User: The target is a 10 kDa chaperonin from a marine sediment metagenome: MIEVKEKLMNIEPLEDRVVIKPLEEKVRPGGIIIPVEAKEKSMEGTVVAAGSGTRRLKVGDTVLYSKFVGTEVTYQDEDFLIMKESEVLAIIGSNNNGRK

The starting minibinder is: SIEMLIERVVGVIRELRGEAPEKDKKTVDDAEELAVEVMRKYAGSMREIVHEVRRVLRNLIGQNKEDPELRKILLEIKKRVMRILERRLRELNQ

Computed backbone of the complex, before any changes:
């Protein structure tokens, strides 16, 4: 019996680091998403891996982070960011009930 | 100059366009248009250009994930374009 299957993510962040998958935005057919005032734009993404030293963030959280923060990594043709938990600005999604 | 950099980016995209099936050429043209628009809009900042070109090409790839052959072409475009832009950014930071 072969097994299975699993998560496709094989990046294991060390310490209190997380791996974030940037949220994909729609690009309009025939139109161009025009980046307006992008230097001030905050970014959204999903935590896809969390190091053993992280305290608040969990896999599956949607988070807010600043533009230009973190280290960009391409893995299996997909973009990810690796940053310390402390560099994430906020959780803006689903996982608050797991704390207490 | 920004125009010379745009010429290099367009050249790479058009080379890959020539290899693309006819049904995919419109989407390749969209990738060129997105990249050039971002590069012109943010011509004063290679940091912004690198960030925003990566973002728009990533989004275009995501919109086409159901077409593996087109996705493969778009991934190669992104790879070659970002190599050009990231090299330029590194040169400016030295």
């Amino acid at each position: 019996m072969i097994e299975v299957k699993e998560k496709l993510m094989n990046i294991e962040p060390l310490e209190d680091r997380v791996v974030i998958k940037p949220l994909e935005e729609k690009v309009r057919p025939g139109g161009i998403i025009i980046p307006v005032e992008a230097k001030e734009k905050s970014m959204e993404g999903t935590v896809v891996a969390a190091g053993s030293g992280t305290r608040r963030l969990k896999v599956g959280d949607t988070v807010l982070y600043s533009k230009f923060v973190g280290t960009e990594v391409t893995y299996q043709d997909e973009d990810f960011l690796i940053m310390k938990e402390s560099e994430v600005l906020a959780i803006i999604g689903s996982n608050n009930n797991g704390r207490k | 100059s920004i125009e010379m950099l745009i010429e290099r980016v367009v050249g790479v995209i058009r080379e890959l366009r020539g290899e693309a099936p006819e049904k995919d050429k419109k989407t390749v043209d969209d990738a060129e248009e997105l990249a050039v628009e971002v590069m012109r809009k943010y011509a004063g900042s290679m940091r912004e250009i690198v960030h925003e070109v990566r973002r728009v090409l990533r989004n275009l790839i995501g919109q086409n994930k159901e077409d593996p052959e087109l996705r493969k072409i778009l991934l190669e475009i992104k790879k070659r374009v970002m190599r050009i832009l990231e090299r330029r950014l590194r040169e400016l930071n030295q």

Where do they meet?

Expert: The binder's third helix lies across target strands and loops, touching Phe68 and pairing charges with Glu25, Lys67, Glu72 and Asp79. Its second helix meets the target loop around Val27, and its fourth reaches Asp77 and Asp79. All structures and binding outcomes here are computed, not measured.

User: Should I worry that the binder swap Glu48Lys might wreck binding?

Expert: Binding is predicted to worsen. Glu48, on the third helix, forms a salt bridge with target Lys67 and rests against Lys39 and Phe68. Lysine keeps only the Phe68 contact, and its positive charge probably suits those target lysines poorly.

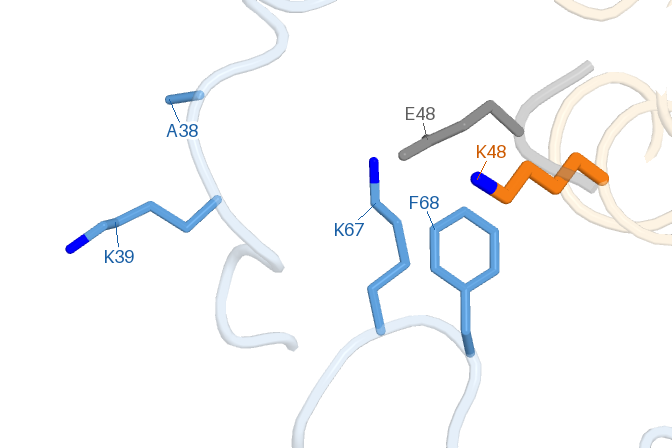
Glu48Lys near target Lys39, Lys67 and Phe68, with the old side chain gray, the new one orange and target residues blue. Dashes in these pictures mark polar contacts in a single prediction; the discussion ignores those that don't recur across predictions.

User: Will the Lys78Arg variant bind worse?

Expert: Yes, worse in the prediction. This fourth-helix position keeps its salt bridge with target Asp79 and adds a hydrogen bond to the Asp77 backbone, while binder Gln63 loses one to the target's Val27 backbone. The local contacts don't explain the drop.

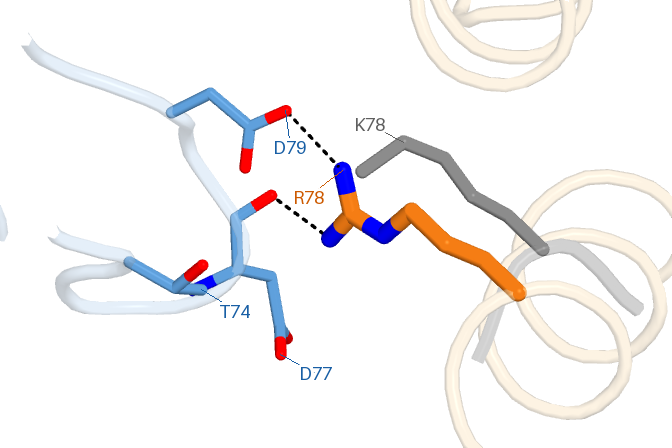
Lys78Arg beside target Asp77 and Asp79.

User: What does Arg58Thr + Lys78Arg do to binding?

Expert: It weakens predicted binding greatly, leaving no reliable placement. Binder Arg58 lies against target Pro22 and pairs with Asp79, which short, neutral threonine is unlikely to manage. Lys78Arg alone costs less, suggesting Arg58 matters, though its swap isn't tested alone.

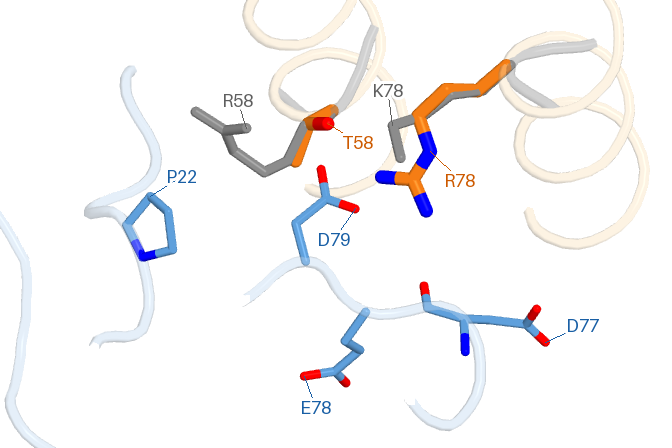
Arg58Thr + Lys78Arg laid onto the earlier pose, near target Pro22 and Asp79.

User: Where does Arg47Met + Arg54Asn land relative to the current lead?

Expert: Far below it in the prediction, without a dependable pose. On the third helix, Arg47 touches target Phe68 and Arg54 pairs with Glu72. Both positive charges go, and either swap could be responsible.

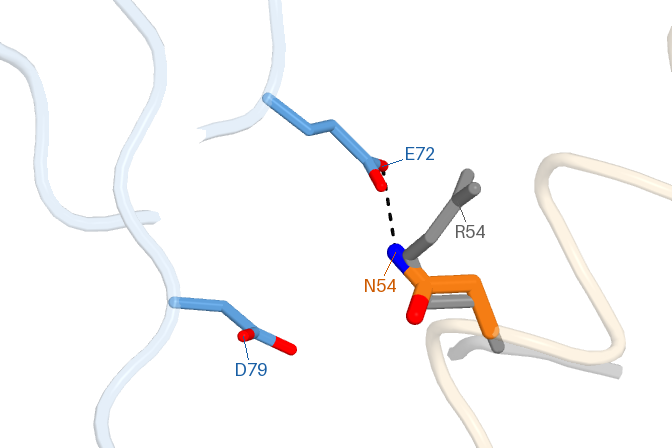
Arg54Asn near target Glu72 and Asp79.

User: Does Arg47Phe make the binder stick better?

Expert: No, predicted binding is much worse, and the binder has no convincing placement. An aromatic ring might seem a natural partner for target Phe68, but this spot may need arginine's flexible reach or polar tip.

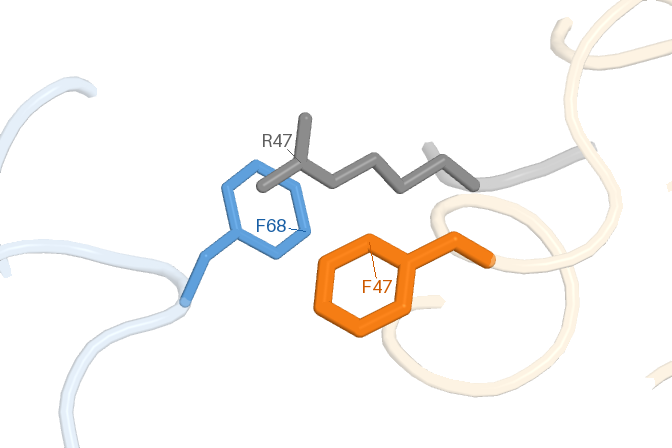
Arg47Phe beside target Phe68.

User: I'm worried about Glu48Ala. Should I be?

Expert: Yes, binding is predicted to fall sharply, with no trustworthy pose. Alanine lacks the charge to pair with target Lys67 and probably the length to reach Phe68, which even lysine still touches.

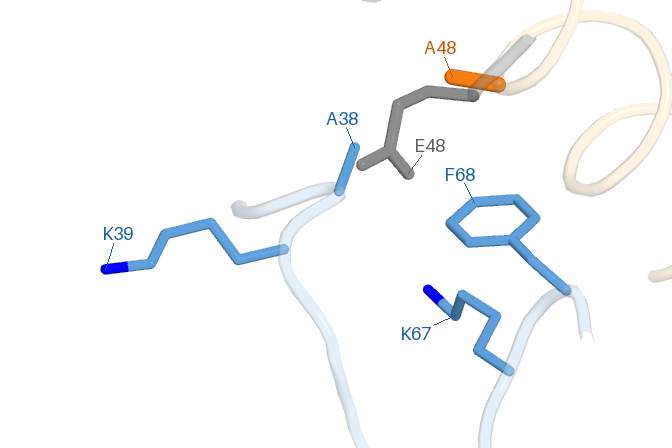
Glu48Ala near target Lys39, Lys67 and Phe68.

User: Is Leu34Pro going to bind worse?

Expert: Yes, far worse by the prediction, which finds no settled arrangement. Binder Leu34 makes a hydrophobic contact with target Val27. Proline removes that side chain and may also kink the second helix.

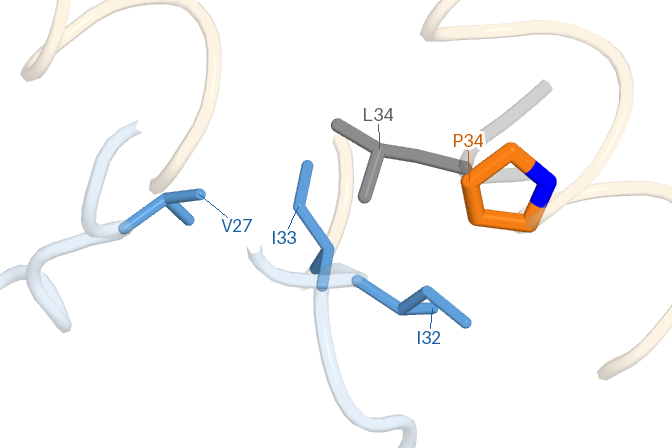
Leu34Pro near target Val27 and Ile32.

User: How does Glu48Met affect binding?

Expert: It weakens predicted binding. Methionine still touches target Phe68 but gives up Lys39 and the Lys67 salt bridge. Taken together, the swaps here suggest that length helps and negative charge helps further. The starting design remains the current lead.

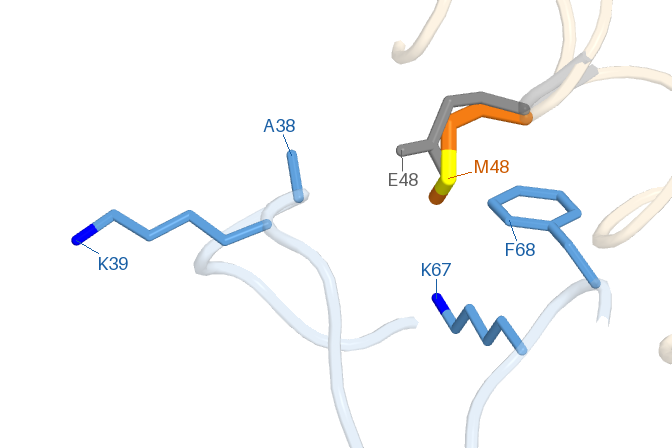
Glu48Met near target Lys39, Lys67 and Phe68.

User: Where does Glu33Ile land against the current lead?

Expert: Above it, the prediction says. Glu33, on the second helix, has no steady target contact, whereas isoleucine settles against target Pro29. Binder Asp30 and Leu34 also gain contact with Pro29, and Leu34 with Arg28. A nonpolar side chain plausibly suits the proline ring and draws the loop closer. This variant becomes the current lead.

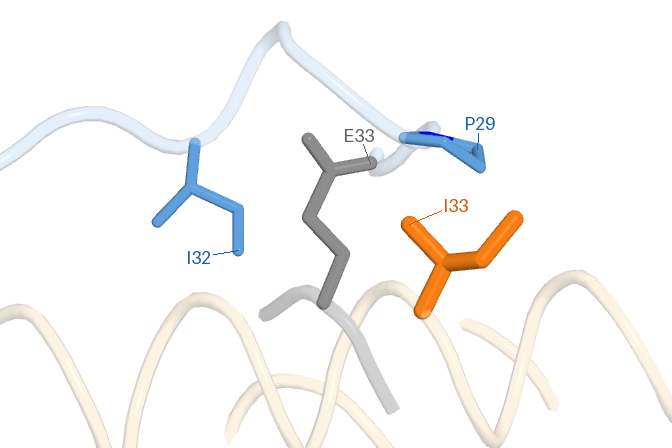
Glu33Ile near target Pro29 and Ile32.

User: Does Val56Phe improve the binder's hold?

Expert: No, it makes predicted binding much worse. Val56, on the third helix, only grazes target Val27, and phenylalanine finds no lasting contact. Binder Asp30 and Ile33 lose target Pro29, and Leu34 loses Arg28, so the bulky ring may disturb the fit against that loop.

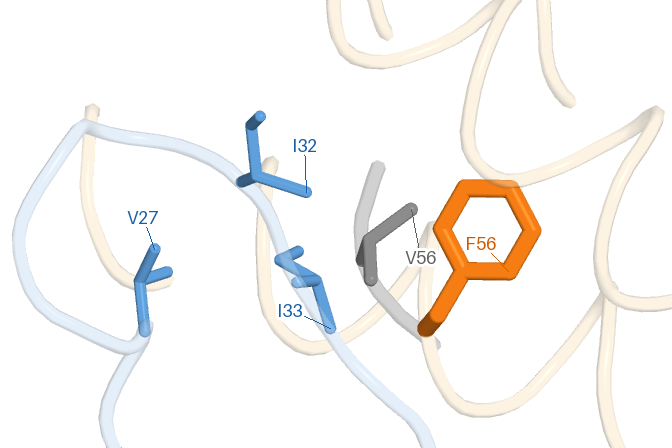
Val56Phe near target Val27 and Ile32.

User: Could Asp30Ile wreck binding?

Expert: Yes, a large loss is predicted, with no reliable pose. Binder Asp30 touches target Pro29, just as Ile33 does, yet isoleucine is not tolerated here. The contacts don't reveal why.

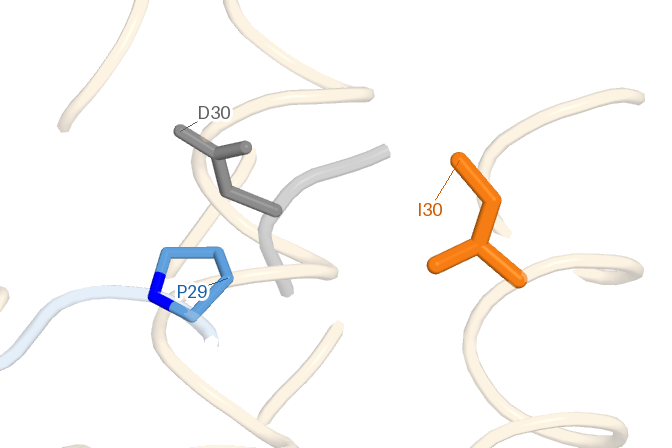
Asp30Ile laid onto the earlier pose, beside target Pro29.

User: Will Glu37Thr + Asn59Trp bind worse?

Expert: Yes, far worse in the prediction, and its placement is uncertain. Binder Glu37 touches target Pro29 and hydrogen-bonds to the Gly30 backbone. Binder Asn59 bonds to the Glu25 backbone and rests against Val27. Threonine may be too short or tryptophan too large, but their effects can't be separated.

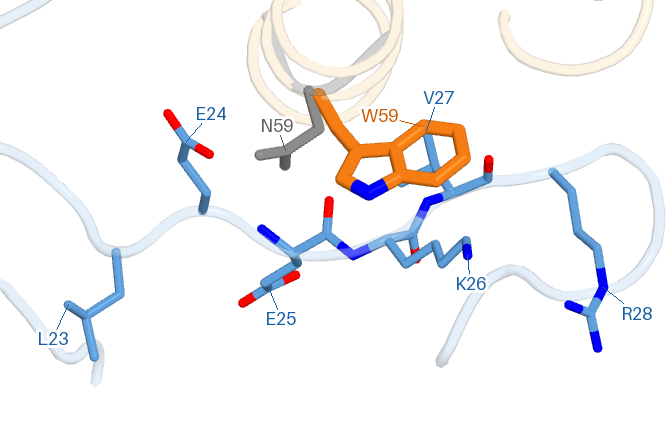
Asn59Trp laid onto the earlier pose, near target Glu25 and Val27.

User: What does Leu75Tyr do?

Expert: It weakens predicted binding severely. Leu75, on the fourth helix, lies against target Asp77. Tyrosine meets Thr74 instead, and binder Arg58 loses its salt bridge with target Asp79, perhaps because the larger ring unsettles this edge of the interface.

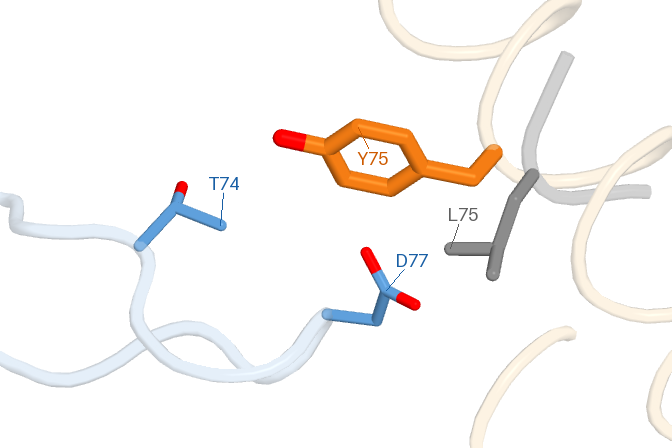
Leu75Tyr near target Thr74 and Asp77.

User: How does Gly62Ala compare with the current lead?

Expert: It is predicted to land above it. Gly62 has no steady target contact, while alanine's methyl group reaches target Glu24. Alanine also favors helices, so it may steady the third helix. The swap joins Glu33Ile in the current lead.

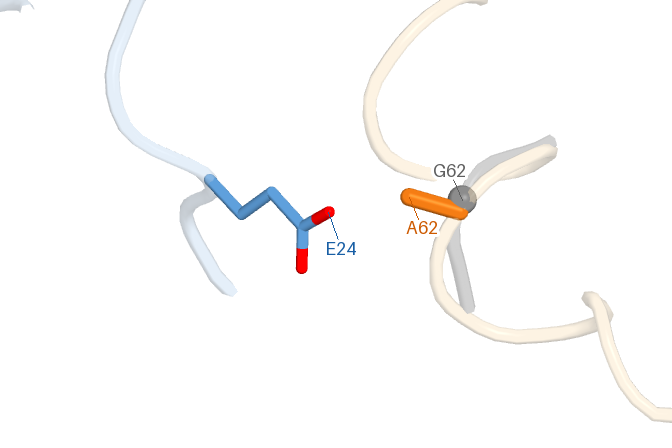
Gly62Ala beside target Glu24.

User: Does Glu48Lys + Leu75Ile make it stick better?

Expert: No, predicted binding is much worse. Ile75 keeps leucine's contact with target Asp77, but Lys48 forfeits the bridge to target Lys67. Binder Lys79 gains a bridge to Asp77, which evidently doesn't compensate. Glu48Lys is unfavorable alone too, while isoleucine's share is unknown.

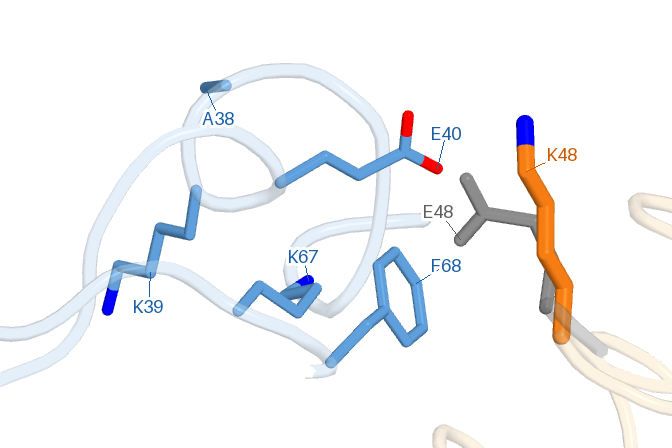
Glu48Lys near target Lys39, Lys67 and Phe68.

User: Should I worry about Ile49Leu + His51Met?

Expert: No, the pair is predicted to enhance binding. Binder position 49 has no steady target contact before or after. His51 touches target Met43, Lys67 and Phe68, while Met51 lies against Phe68 and Glu72. Binder Arg47 trades its packing against Phe68 for hydrogen bonds to the Phe68 and Gly70 backbone, though Glu48 loses its Lys67 bridge. Flexible methionine may fit better here, but neither swap is isolated. Both enter the current lead.

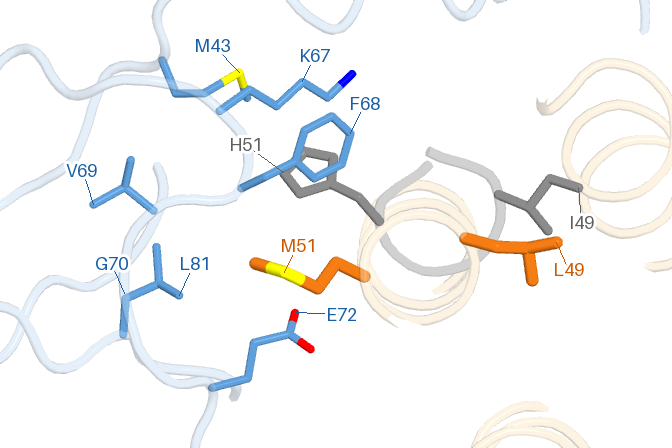
Ile49Leu + His51Met near target Met43, Phe68, Gly70 and Glu72.

User: Is Ala35Val + Glu52Tyr going to bind worse?

Expert: Yes, far worse in the prediction. Binder position 35 stays without steady contact. Glu52 pairs with target Lys67, whereas tyrosine touches Lys39 and Met43 and bonds to the Lys39 backbone. The pose shifts, and binder Arg47 loses its backbone bonds. The lost charge or either swap's added bulk could be the cause.

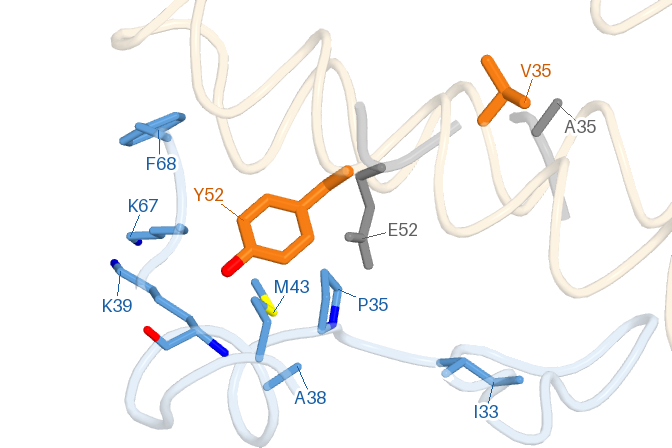
Ala35Val + Glu52Tyr near target Lys39, Met43 and Lys67.

User: Which design is best overall?

Expert: The one carrying Glu33Ile + Ile49Leu + His51Met + Gly62Ala, with a confidently modelled interface and far better predicted binding than the start: SIEMLIERVVGVIRELRGEAPEKDKKTVDDAEILAVEVMRKYAGSMRELVMEVRRVLRNLIAQNKEDPELRKILLEIKKRVMRILERRLRELNQ

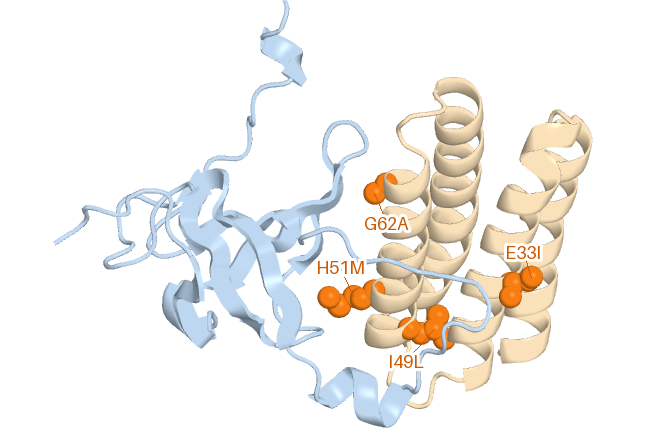
The final complex, target pale blue and binder pale orange, with changed side chains as orange spheres.

User: So what does this target want from a binder?

Expert: The predictions favor a third helix with matching charges. In the best design, binder Glu48 and Glu52 pair with target Lys39 and Lys67, while Arg54, Arg55 and Arg58 pair with Glu72, Glu25 and Asp79. Arg47 and Asn59 hydrogen-bond to the target backbone. Among these, only positions 47 and 48 are tested singly, and both favor their original residues.

Modest nonpolar side chains are favored around them: binder Ile33 and Leu34 against the target's Val27 to Pro29 loop, Ala62 against Glu24, and Met51, together with Leu49, near Phe68. On the fourth helix, Leu75 and Lys78 look best kept against target Asp77 and Asp79.

The predictions argue against removing or reversing the charge at binder position 48, putting aromatic rings at 47, 56 or 75, and placing proline at 34 or isoleucine at 30.